Mutational analysis of a minibinder against AmmeMemoRadiSam system protein A

A phenylalanine on one helix, with a lysine as its next neighbor, marked the site on the target, AmmeMemoRadiSam system protein A from Campylobacterales. The binder was a helical miniprotein of 94 residues. All structures and binding outcomes described here were computed, and none was measured.

Target sequence: MDKQLILELSKKAILQKFDKNIEIDKIILKQKYPFLSEKRASFVTINKYGKLRGCIGSLIATKSLLDDLISNSYMAAFEDPRFFELSIEEFKECEIEISILSHPQELNYKDFNDLKDKLIPNIHGVILEFDGRRSTFLPQVWQMLPKFEDFFAQLCFKGSFEIDEKFKPKVYTYEVELIK

Starting binder sequence: NAADELFEEFLEEKLGLSPEQVKRIKKIGKKSKKIDEILRKLFLFALDGGDSFEERKIYNKGLEAVKKEDLSEEERKDILNVLKRYAEYVRRNQ

Predicted starting complex, target first:
Amino acid sequence: MDKQLILELSKKAILQKFDKNIEIDKIILKQKYPFLSEKRASFVTINKYGKLRGCIGSLIATKSLLDDLISNSYMAAFEDPRFFELSIEEFKECEIEISILSHPQELNYKDFNDLKDKLIPNIHGVILEFDGRRSTFLPQVWQMLPKFEDFFAQLCFKGSFEIDEKFKPKVYTYEVELIK
Amino acid sequence: NAADELFEEFLEEKLGLSPEQVKRIKKIGKKSKKIDEILRKLFLFALDGGDSFEERKIYNKGLEAVKKEDLSEEERKDILNVLKRYAEYVRRNQ
């Protein structure tokens, strides 16, 4: 995954509003960089002097990474209801951060003590799947619930799961890659 | 426990409830387990920026529970105030 390219594409998506000569050729980009065609969820955060200036993102991967990135970048700059539309002058004082969610991967585990040892706080987002239902926490939730016992109990509670002898959920982990 | 402390901090610091209002919400939660679980689930959805479809479903269950649970009129107003402040909080932070 080319981090510099992703950052440049986000900037271009914003700058297109101000300069019609800026073009993003999606067909050529997806041919040259196949990872841009993969369905991936992204968040685009715009900061100004260390403070939030706009943030739009996707939790569910329904679009190609390229389409999701362009859309979220544009919306963070111009359609975040918390802020006025970004001007070109203001944009020059801003920094962009992009978060890309990895594809969830099933984590094999023997029992909950083994699960505790395999989950990495602040790195792993966690998805539990049991009885046709899912419950999910982002990696950042570890900052508030750093102990596995608390994190796991609240994740189960969020999903309305009872922890009994039959409760053996499938566990998936994912990570968030920060680009800035 | 850590989850209870975080929930109470959410009510006070993010939703702007006074300590007295938080006490009343906790008392209602002991009286109605359904109300307590709904509010705590909404808190957990607020922690991670949430699945907006599932969050909306839980929020609507909260509105129903206020009508159906055996609460006084003052208790109903207290819970409706929390739900209103939650909706305003989520709108500002999405």
């Amino acid at each position: 995954m080319d981090k510099q390219l992703i950052l440049e594409l986000s900037k271009k998506a914003i700058l297109q509003k101000f300069d019609k000569n800026i073009e993003i050729d999606k067909i050529i980009l997806k041919q040259k960089y196949p990872f841009l065609s993969e369905k991936r969820a992204s968040f685009v955060t715009i900061n100004k002097y260390g403070k939030l200036r706009g943030c739009i993102g996707s939790l569910i991967a329904t679009k190609s990474l390229l389409d999701d990135l362009i859309s979220n970048s544009y919306m963070a700059a111009f359609e975040d209801p918390r802020f006025f539309e970004l001007s070109i002058e203001e944009f020059k004082e801003c920094e962009i951060e992009i978060s890309i969610l990895s594809h969830p991967q099933e984590l094999n585990y023997k029992d909950f003590n083994d699960l505790k040892d395999k989950l990495i706080p602040n790195i792993h987002g966690v998805i539990l799947e049991f009885d046709g239902r899912r419950s999910t926490f982002l990696p950042q939730v570890w900052q508030m619930l750093p102990k596995f016992e608390d994190f796991f109990a609240q994740l189960c509670f969020k999903g309305s799961f009872e922890i009994d002898e039959k409760f053996k959920p499938k566990v998936y982990t994912y990570e968030v890659e920060l680009i800035k | 426990n850590a989850a209870d402390e975080l929930f109470e901090e959410f009510l006070e610091e993010k939703l702007g409830l006074s300590p007295e209002q938080v006490k009343r919400i906790k008392k209602i939660g002991k009286k109605s387990k359904k109300i307590d679980e709904i509010l705590r689930k909404l808190f957990l959805f607020a922690l991670d920026g949430g699945d907006s479809f599932e969050e909306r479903k839980i929020y609507n269950k909260g509105l129903e529970a206020v009508k159906k649970e055996d609460l006084s009129e003052e208790e109903r107003k207290d819970i409706l105030n929390v739900l209103k402040r939650y909706a305003e909080y989520v709108r500002r932070n999405q």

At the start, binder helix 3 laid Glu37, Arg40, Lys41 and Leu44 against that phenylalanine, target Phe157, while binder Asp48 formed a salt bridge with target Lys158. From helix 1, binder Ala3 met target Gln154, and binder Leu6 met target Met144 and Leu145. A script chose the mutations, and each step was made on, and compared with, the running best.

Step 1. The variant p.Glu37Trp + p.Lys41Trp + p.Arg92Trp + p.Gln94Trp was predicted to bind far worse. Binder Glu37 and Lys41 had rested on target Phe157, with Lys41 also hydrogen-bonded to target Ser160. In the binder's tail, Arg92 and Gln94 had only grazed target Arg82 and Cys55, respectively. The variant could not be placed reliably and was discarded. Bulky indoles may have crowded Phe157, but no single mutation could be blamed.

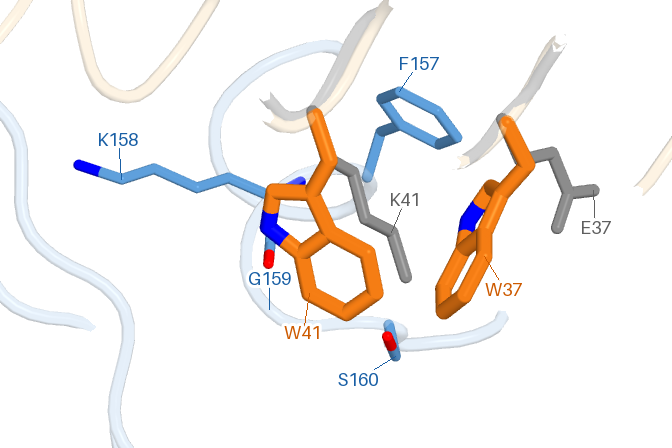
Binder p.Lys41Trp + p.Glu37Trp overlaid on the earlier pose near target Phe157 and Ser160, with old side chains in gray, new ones in orange and target residues in blue. In every panel, a dashed line is a polar contact in that particular model; only those that persist from model to model count as bonds in the text.

Step 2. Predicted binding was essentially unchanged by p.Leu6Gln + p.Gly50Ala + p.Val66Leu + p.Asn81Ala. In a shifted pose, the more polar binder Gln6 still met target Met144 but no longer Leu145. Binder Ala50 brushed target Phe43, Thr136 and Lys158, where glycine had brushed Leu59, and binder Asp51 gained a salt bridge to Lys158. Binder positions 66 and 81 made no lasting contact before or after. Gains and losses may have cancelled, and the starting design was retained.

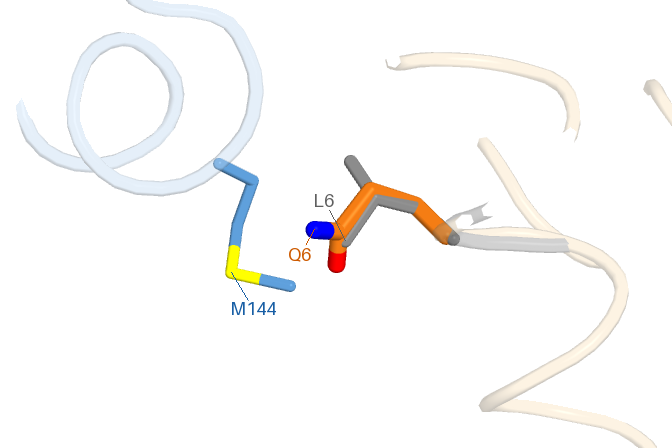
Binder p.Leu6Gln beside target Met144, with the old binder overlaid on the new pose.

Step 3. With p.Arg56Met, the design was less likely to bind, by the model. Binder Arg56, in helix 4, had made no stable contact, whereas Met56 lay against target Pro81. The pose moved, also bringing binder Ser52 onto Pro81 and binder Val90 onto target Arg82. These added contacts did not explain the decline, and the mutation was dropped.

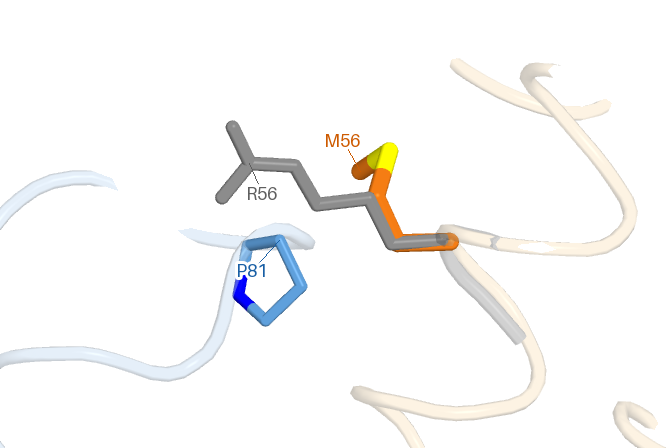
Binder p.Arg56Met beside target Pro81, with the old binder overlaid on the new pose.

Step 4. The pair p.Asp51Glu + p.Ser52Val was predicted to bind about as well as the running best. Binder Asp51, in the loop after helix 3, had skimmed target Leu59, and in an altered pose the longer Glu51 formed a salt bridge with target Lys158. Binder position 52, at the start of helix 4, had no steady partner as either serine or valine. The new charge pair brought no evident net benefit, and neither mutation was kept.

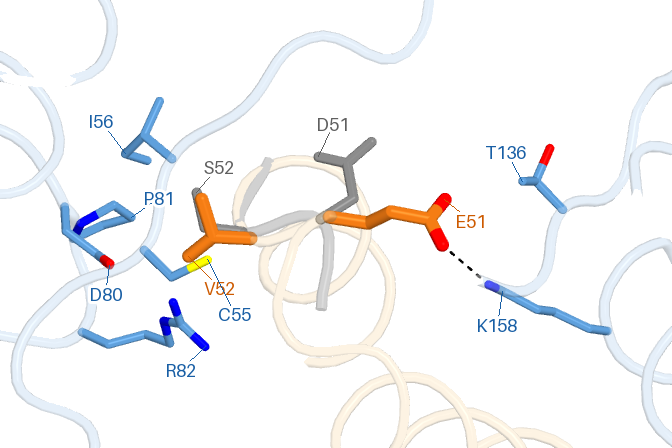
Binder p.Asp51Glu + p.Ser52Val near target Pro81, Arg82 and Lys158, with the old binder overlaid on the new pose.

Step 5. By the model, p.Ala3Met + p.Lys41Arg + p.Leu44Phe + p.Gly49Ser made binding far less likely. Binder Leu44 had nestled among target Phe137, Gln154, Phe157 and Lys158. Binder Ala3 had also touched Gln154, binder Lys41 had engaged target Phe157 and Ser160, and binder Gly49 had grazed target Leu59. No dependable pose emerged for the variant, which was set aside. Every replacement was larger than the original, suggesting overpacking, although its location could not be determined.

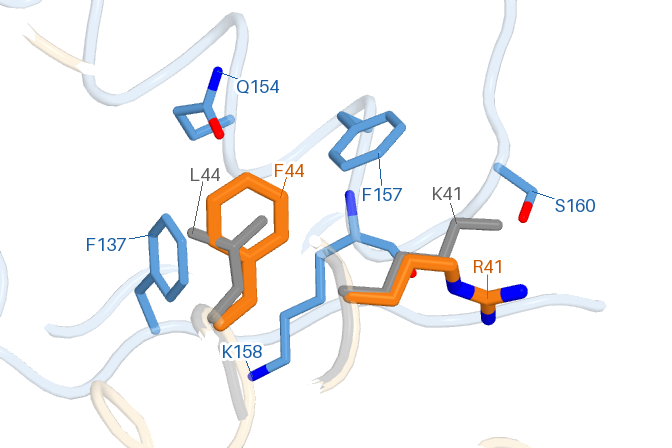
Binder p.Leu44Phe + p.Lys41Arg overlaid on the earlier pose near target Phe137, Gln154, Phe157 and Lys158.

Step 6. The variant p.Arg40Pro + p.Leu44Ile was predicted to bind worse and was not kept. Binder Pro40 still touched target Phe157, and Ile44 retained the leucine's partners, but the pose changed and binder Leu6 lost target Leu145. Proline lacks the amide hydrogen needed within a helix, and β-branched isoleucine favors helices less than leucine does, so either may have disturbed helix 3.

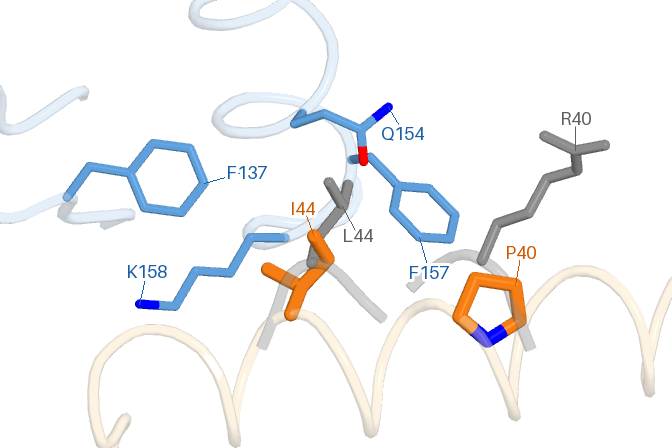
Binder p.Leu44Ile + p.Arg40Pro with target Phe137, Gln154, Phe157 and Lys158.

Step 7. The variant p.Glu37Lys + p.Phe45Tyr + p.Ala87Pro + p.Glu88Ala was predicted to bind better and became the running best. Binder Lys37 and Tyr45 lay against target Phe157 and Lys158, respectively, as their predecessors had, but the binder repositioned and engaged a target loop. In helix 5, binder Ala88 now met target Arg82, and binder Pro87 lightly touched target Phe83. The backbone of binder Gly49 hydrogen-bonded to Arg82, while binder Ser52 hydrogen-bonded to target Asp80 and rested on Pro81. This wider footprint plausibly accounted for the gain, which could not be assigned to one mutation.

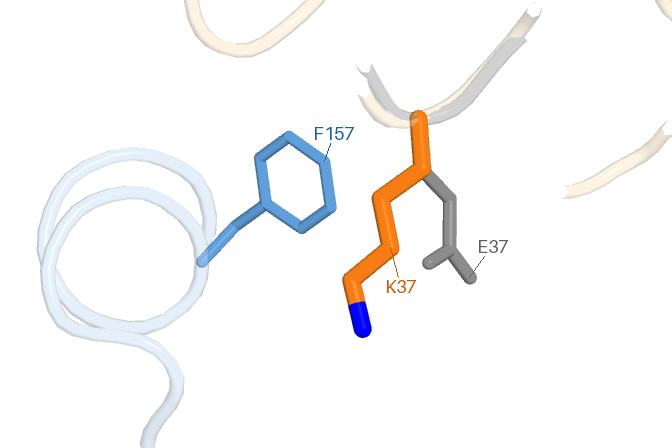
Binder p.Glu37Lys beside target Phe157, with the old binder overlaid on the new pose.

Step 8. After p.Leu44His + p.Gly49Trp, binding was predicted to be far worse. Binder Leu44 had sat against target Gln154, Phe157 and Lys158, and the Gly49 backbone had bonded to target Arg82. The variant yielded no trustworthy pose and was abandoned. A polar imidazole may have suited the leucine's niche poorly, or the binder loop may have needed the small size and flexibility of glycine. As in step 5, both positions changed together, so their effects were inseparable.

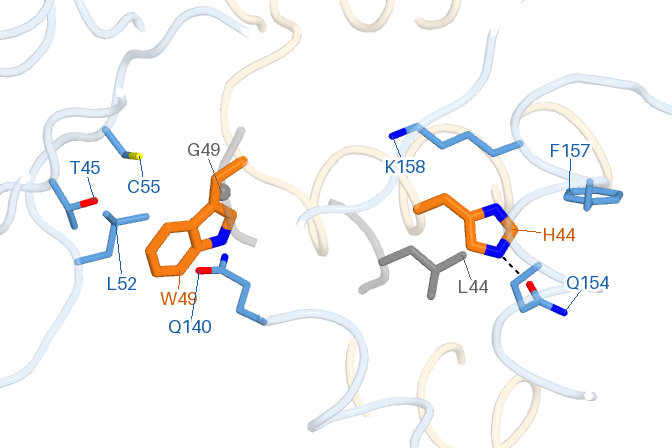
Binder p.Leu44His + p.Gly49Trp with target Cys55, Gln154, Phe157 and Lys158.

Step 9. Applied to the new running best, p.Asp51Glu + p.Ser52Val made the design more likely to bind, by the model. Binder Asp51 had lacked a steady partner, whereas Glu51 lay along target Leu59 and formed a salt bridge with Lys158. Binder Val52 gave up the serine's hydrogen bond to target Asp80 but stayed against Pro81 and Arg82. Binder Arg92 also reached target Glu79 and hydrogen-bonded to the Phe78 backbone. Both mutations were carried forward. The same pair had been neutral in step 4, perhaps because position 52 had not yet been brought against the target loop.

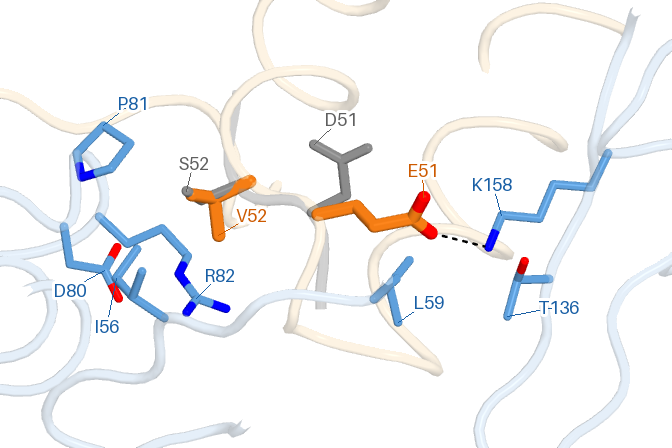
Binder p.Ser52Val + p.Asp51Glu with target Leu59, Pro81, Arg82 and Lys158.

Step 10. The combination p.Glu51Asp + p.Phe53Ser was predicted to bind worse and was rejected. Shortened by one methylene, binder residue 51 lost target Leu59 and the Lys158 salt bridge. Binder Ser53 lost the phenylalanine's faint contacts with target Ile56, Glu79 and Pro81. Elsewhere, binder Leu47 left target Val141, binder Val90 left target Phe83, and the bond from binder Gly49 to target Arg82 disappeared. Aspartate was probably too short in this pose, though removing the aromatic ring may have contributed.

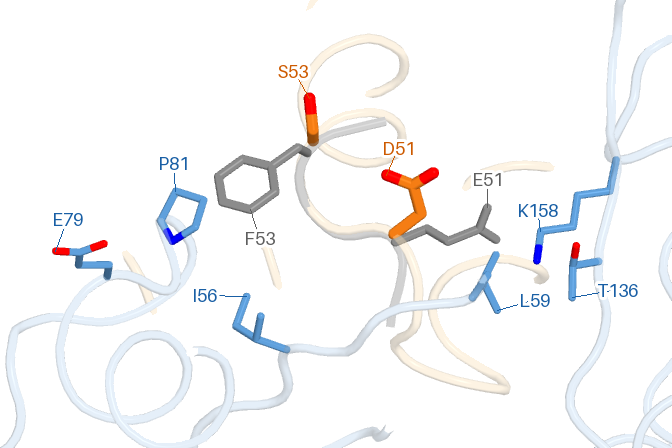
Binder p.Glu51Asp + p.Phe53Ser with target Ile56, Leu59, Pro81 and Lys158.

Step 11. The single mutation p.Lys37Tyr left the design less likely to bind, by the model. Binder Tyr37 stayed on target Phe157 and added a hydrogen bond to Ser160, while binder Lys41 gained hydrogen bonds to the backbone of target Phe157 and Lys158. However, binder Val90 came away from target Arg82 and Phe83, and binder Arg92 lost its bond to the target Phe78 backbone. The distant losses apparently outweighed the local gains, and Lys37 was retained.

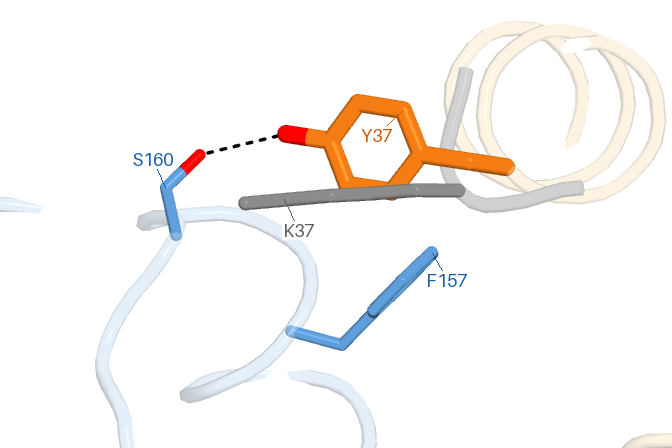
Binder p.Lys37Tyr with target Phe157 and Ser160.

Step 12. Predicted binding worsened with p.Glu51Val. Short and uncharged, binder Val51 kept neither the contact with target Leu59 nor the salt bridge to Lys158. The pose shifted, binder Gly49 lost its bond to target Arg82, and binder Val90 parted from target Arg82 and Phe83. Together with step 10, this isolated change suggested that the position benefited from a long acidic side chain. Glu51 stayed.

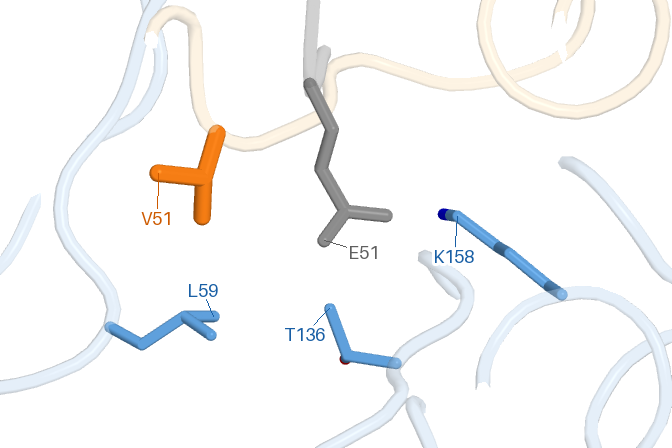
Binder p.Glu51Val with target Leu59, Thr136 and Lys158.

Step 13. The p.Val52Ile variant was about as likely to bind as the running best, by the model. Binder Ile52 covered target Pro81 and Arg82 as valine had, although binder Val90 lost target Arg82 and Phe83. The extra carbon seemed to be tolerated without advantage, and valine remained.

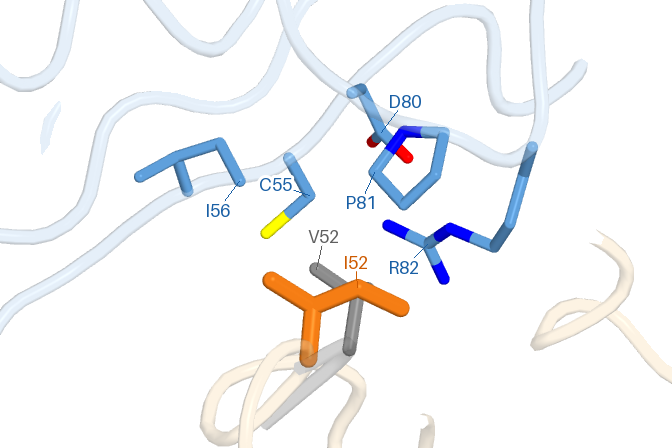
Binder p.Val52Ile with target Asp80, Pro81 and Arg82.

Step 14. Introduced again, p.Arg56Met gave a design that was predicted to bind better, and it was adopted. Binder Arg56 had only skimmed target Pro81, whereas Met56 settled against it, a flexible nonpolar chain on a nonpolar ring. Binder Phe53 gained target Ile56, and binder Lys41 gained target Lys158. In exchange, binder Leu47 left target Val141, and binder Gly49 and Arg92 lost hydrogen bonds to target Arg82 and the Asp80 backbone, respectively. Methionine had also reached Pro81 in step 3, with the opposite outcome, so its value probably depended on how the intervening mutations had seated helix 4.

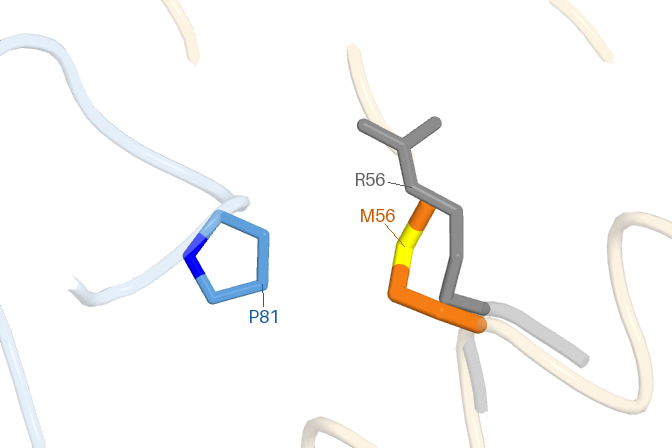
Binder p.Arg56Met with target Pro81.

Step 15. The pair p.Lys37Ser + p.Gly50Trp made little difference to predicted binding. Binder Ser37 still touched target Phe157. Where binder Gly50 had grazed target Phe43 and Leu138, Trp50 spread over both, along with Gly57 and Thr136. Binder Leu47 took over contacts with target Gln140 and Val141 from binder Asp48, and binder Gly49 regained target Arg82, but binder Lys41 left target Lys158. These exchanges may have offset the added aromatic surface, and the pair was not carried forward.

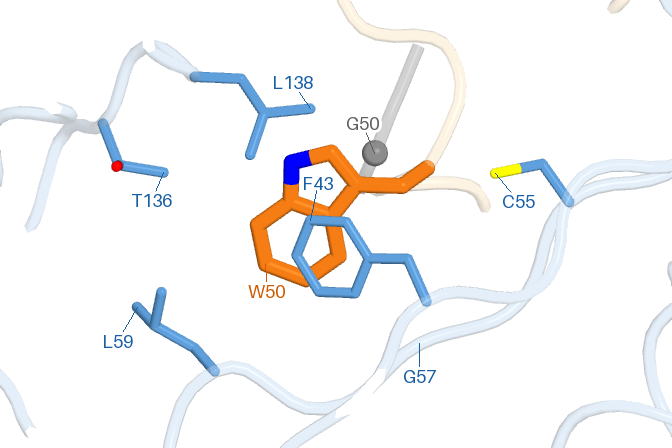
Binder p.Gly50Trp with target Phe43, Gly57, Thr136 and Leu138.

The design from step 14 was the best overall and was predicted to bind far better than the start, with a confidently modelled interface. It carried p.Glu37Lys + p.Phe45Tyr + p.Asp51Glu + p.Ser52Val + p.Arg56Met + p.Ala87Pro + p.Glu88Ala.

Final binder sequence: NAADELFEEFLEEKLGLSPEQVKRIKKIGKKSKKIDKILRKLFLYALDGGEVFEEMKIYNKGLEAVKKEDLSEEERKDILNVLKRYPAYVRRNQ

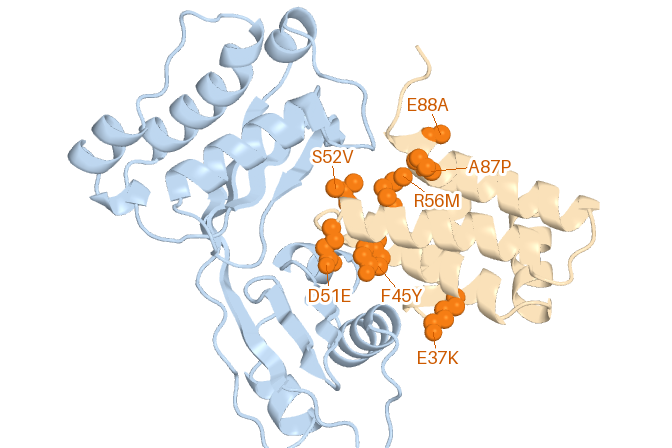
The whole final complex, with the target in pale blue, the binder in pale orange and side chains that differ from the start as orange spheres.

Overall, the predictions favored a binder that held two regions of the target at once. Around target Phe157 and Lys158, they favored a regular helix presenting the long side chains of binder Lys37, Arg40 and Lys41, an aliphatic Leu44 and an aromatic residue at 45. Binder Asp48 and Glu51 supplied acidic partners for Lys158, with the reach of glutamate preferred at 51, while binder Leu6 and Leu47 covered target Met144 and Leu145. At the target loop containing Pro81, Arg82 and Phe83, the favored surface was nonpolar, formed by binder Val52 (or isoleucine), Phe53, Met56 and Val90. The mutations at 51, 52 and 56 helped only in designs that already engaged this loop.

The predictions disfavored tyrosine at binder position 37 and short side chains at 51. They also disfavored combinations that put proline into helix 3, enlarged Lys41, or replaced Leu44 or Gly49, although none of those changes was tested alone. Extra contact in one region was not enough when the binder lost its hold on the other.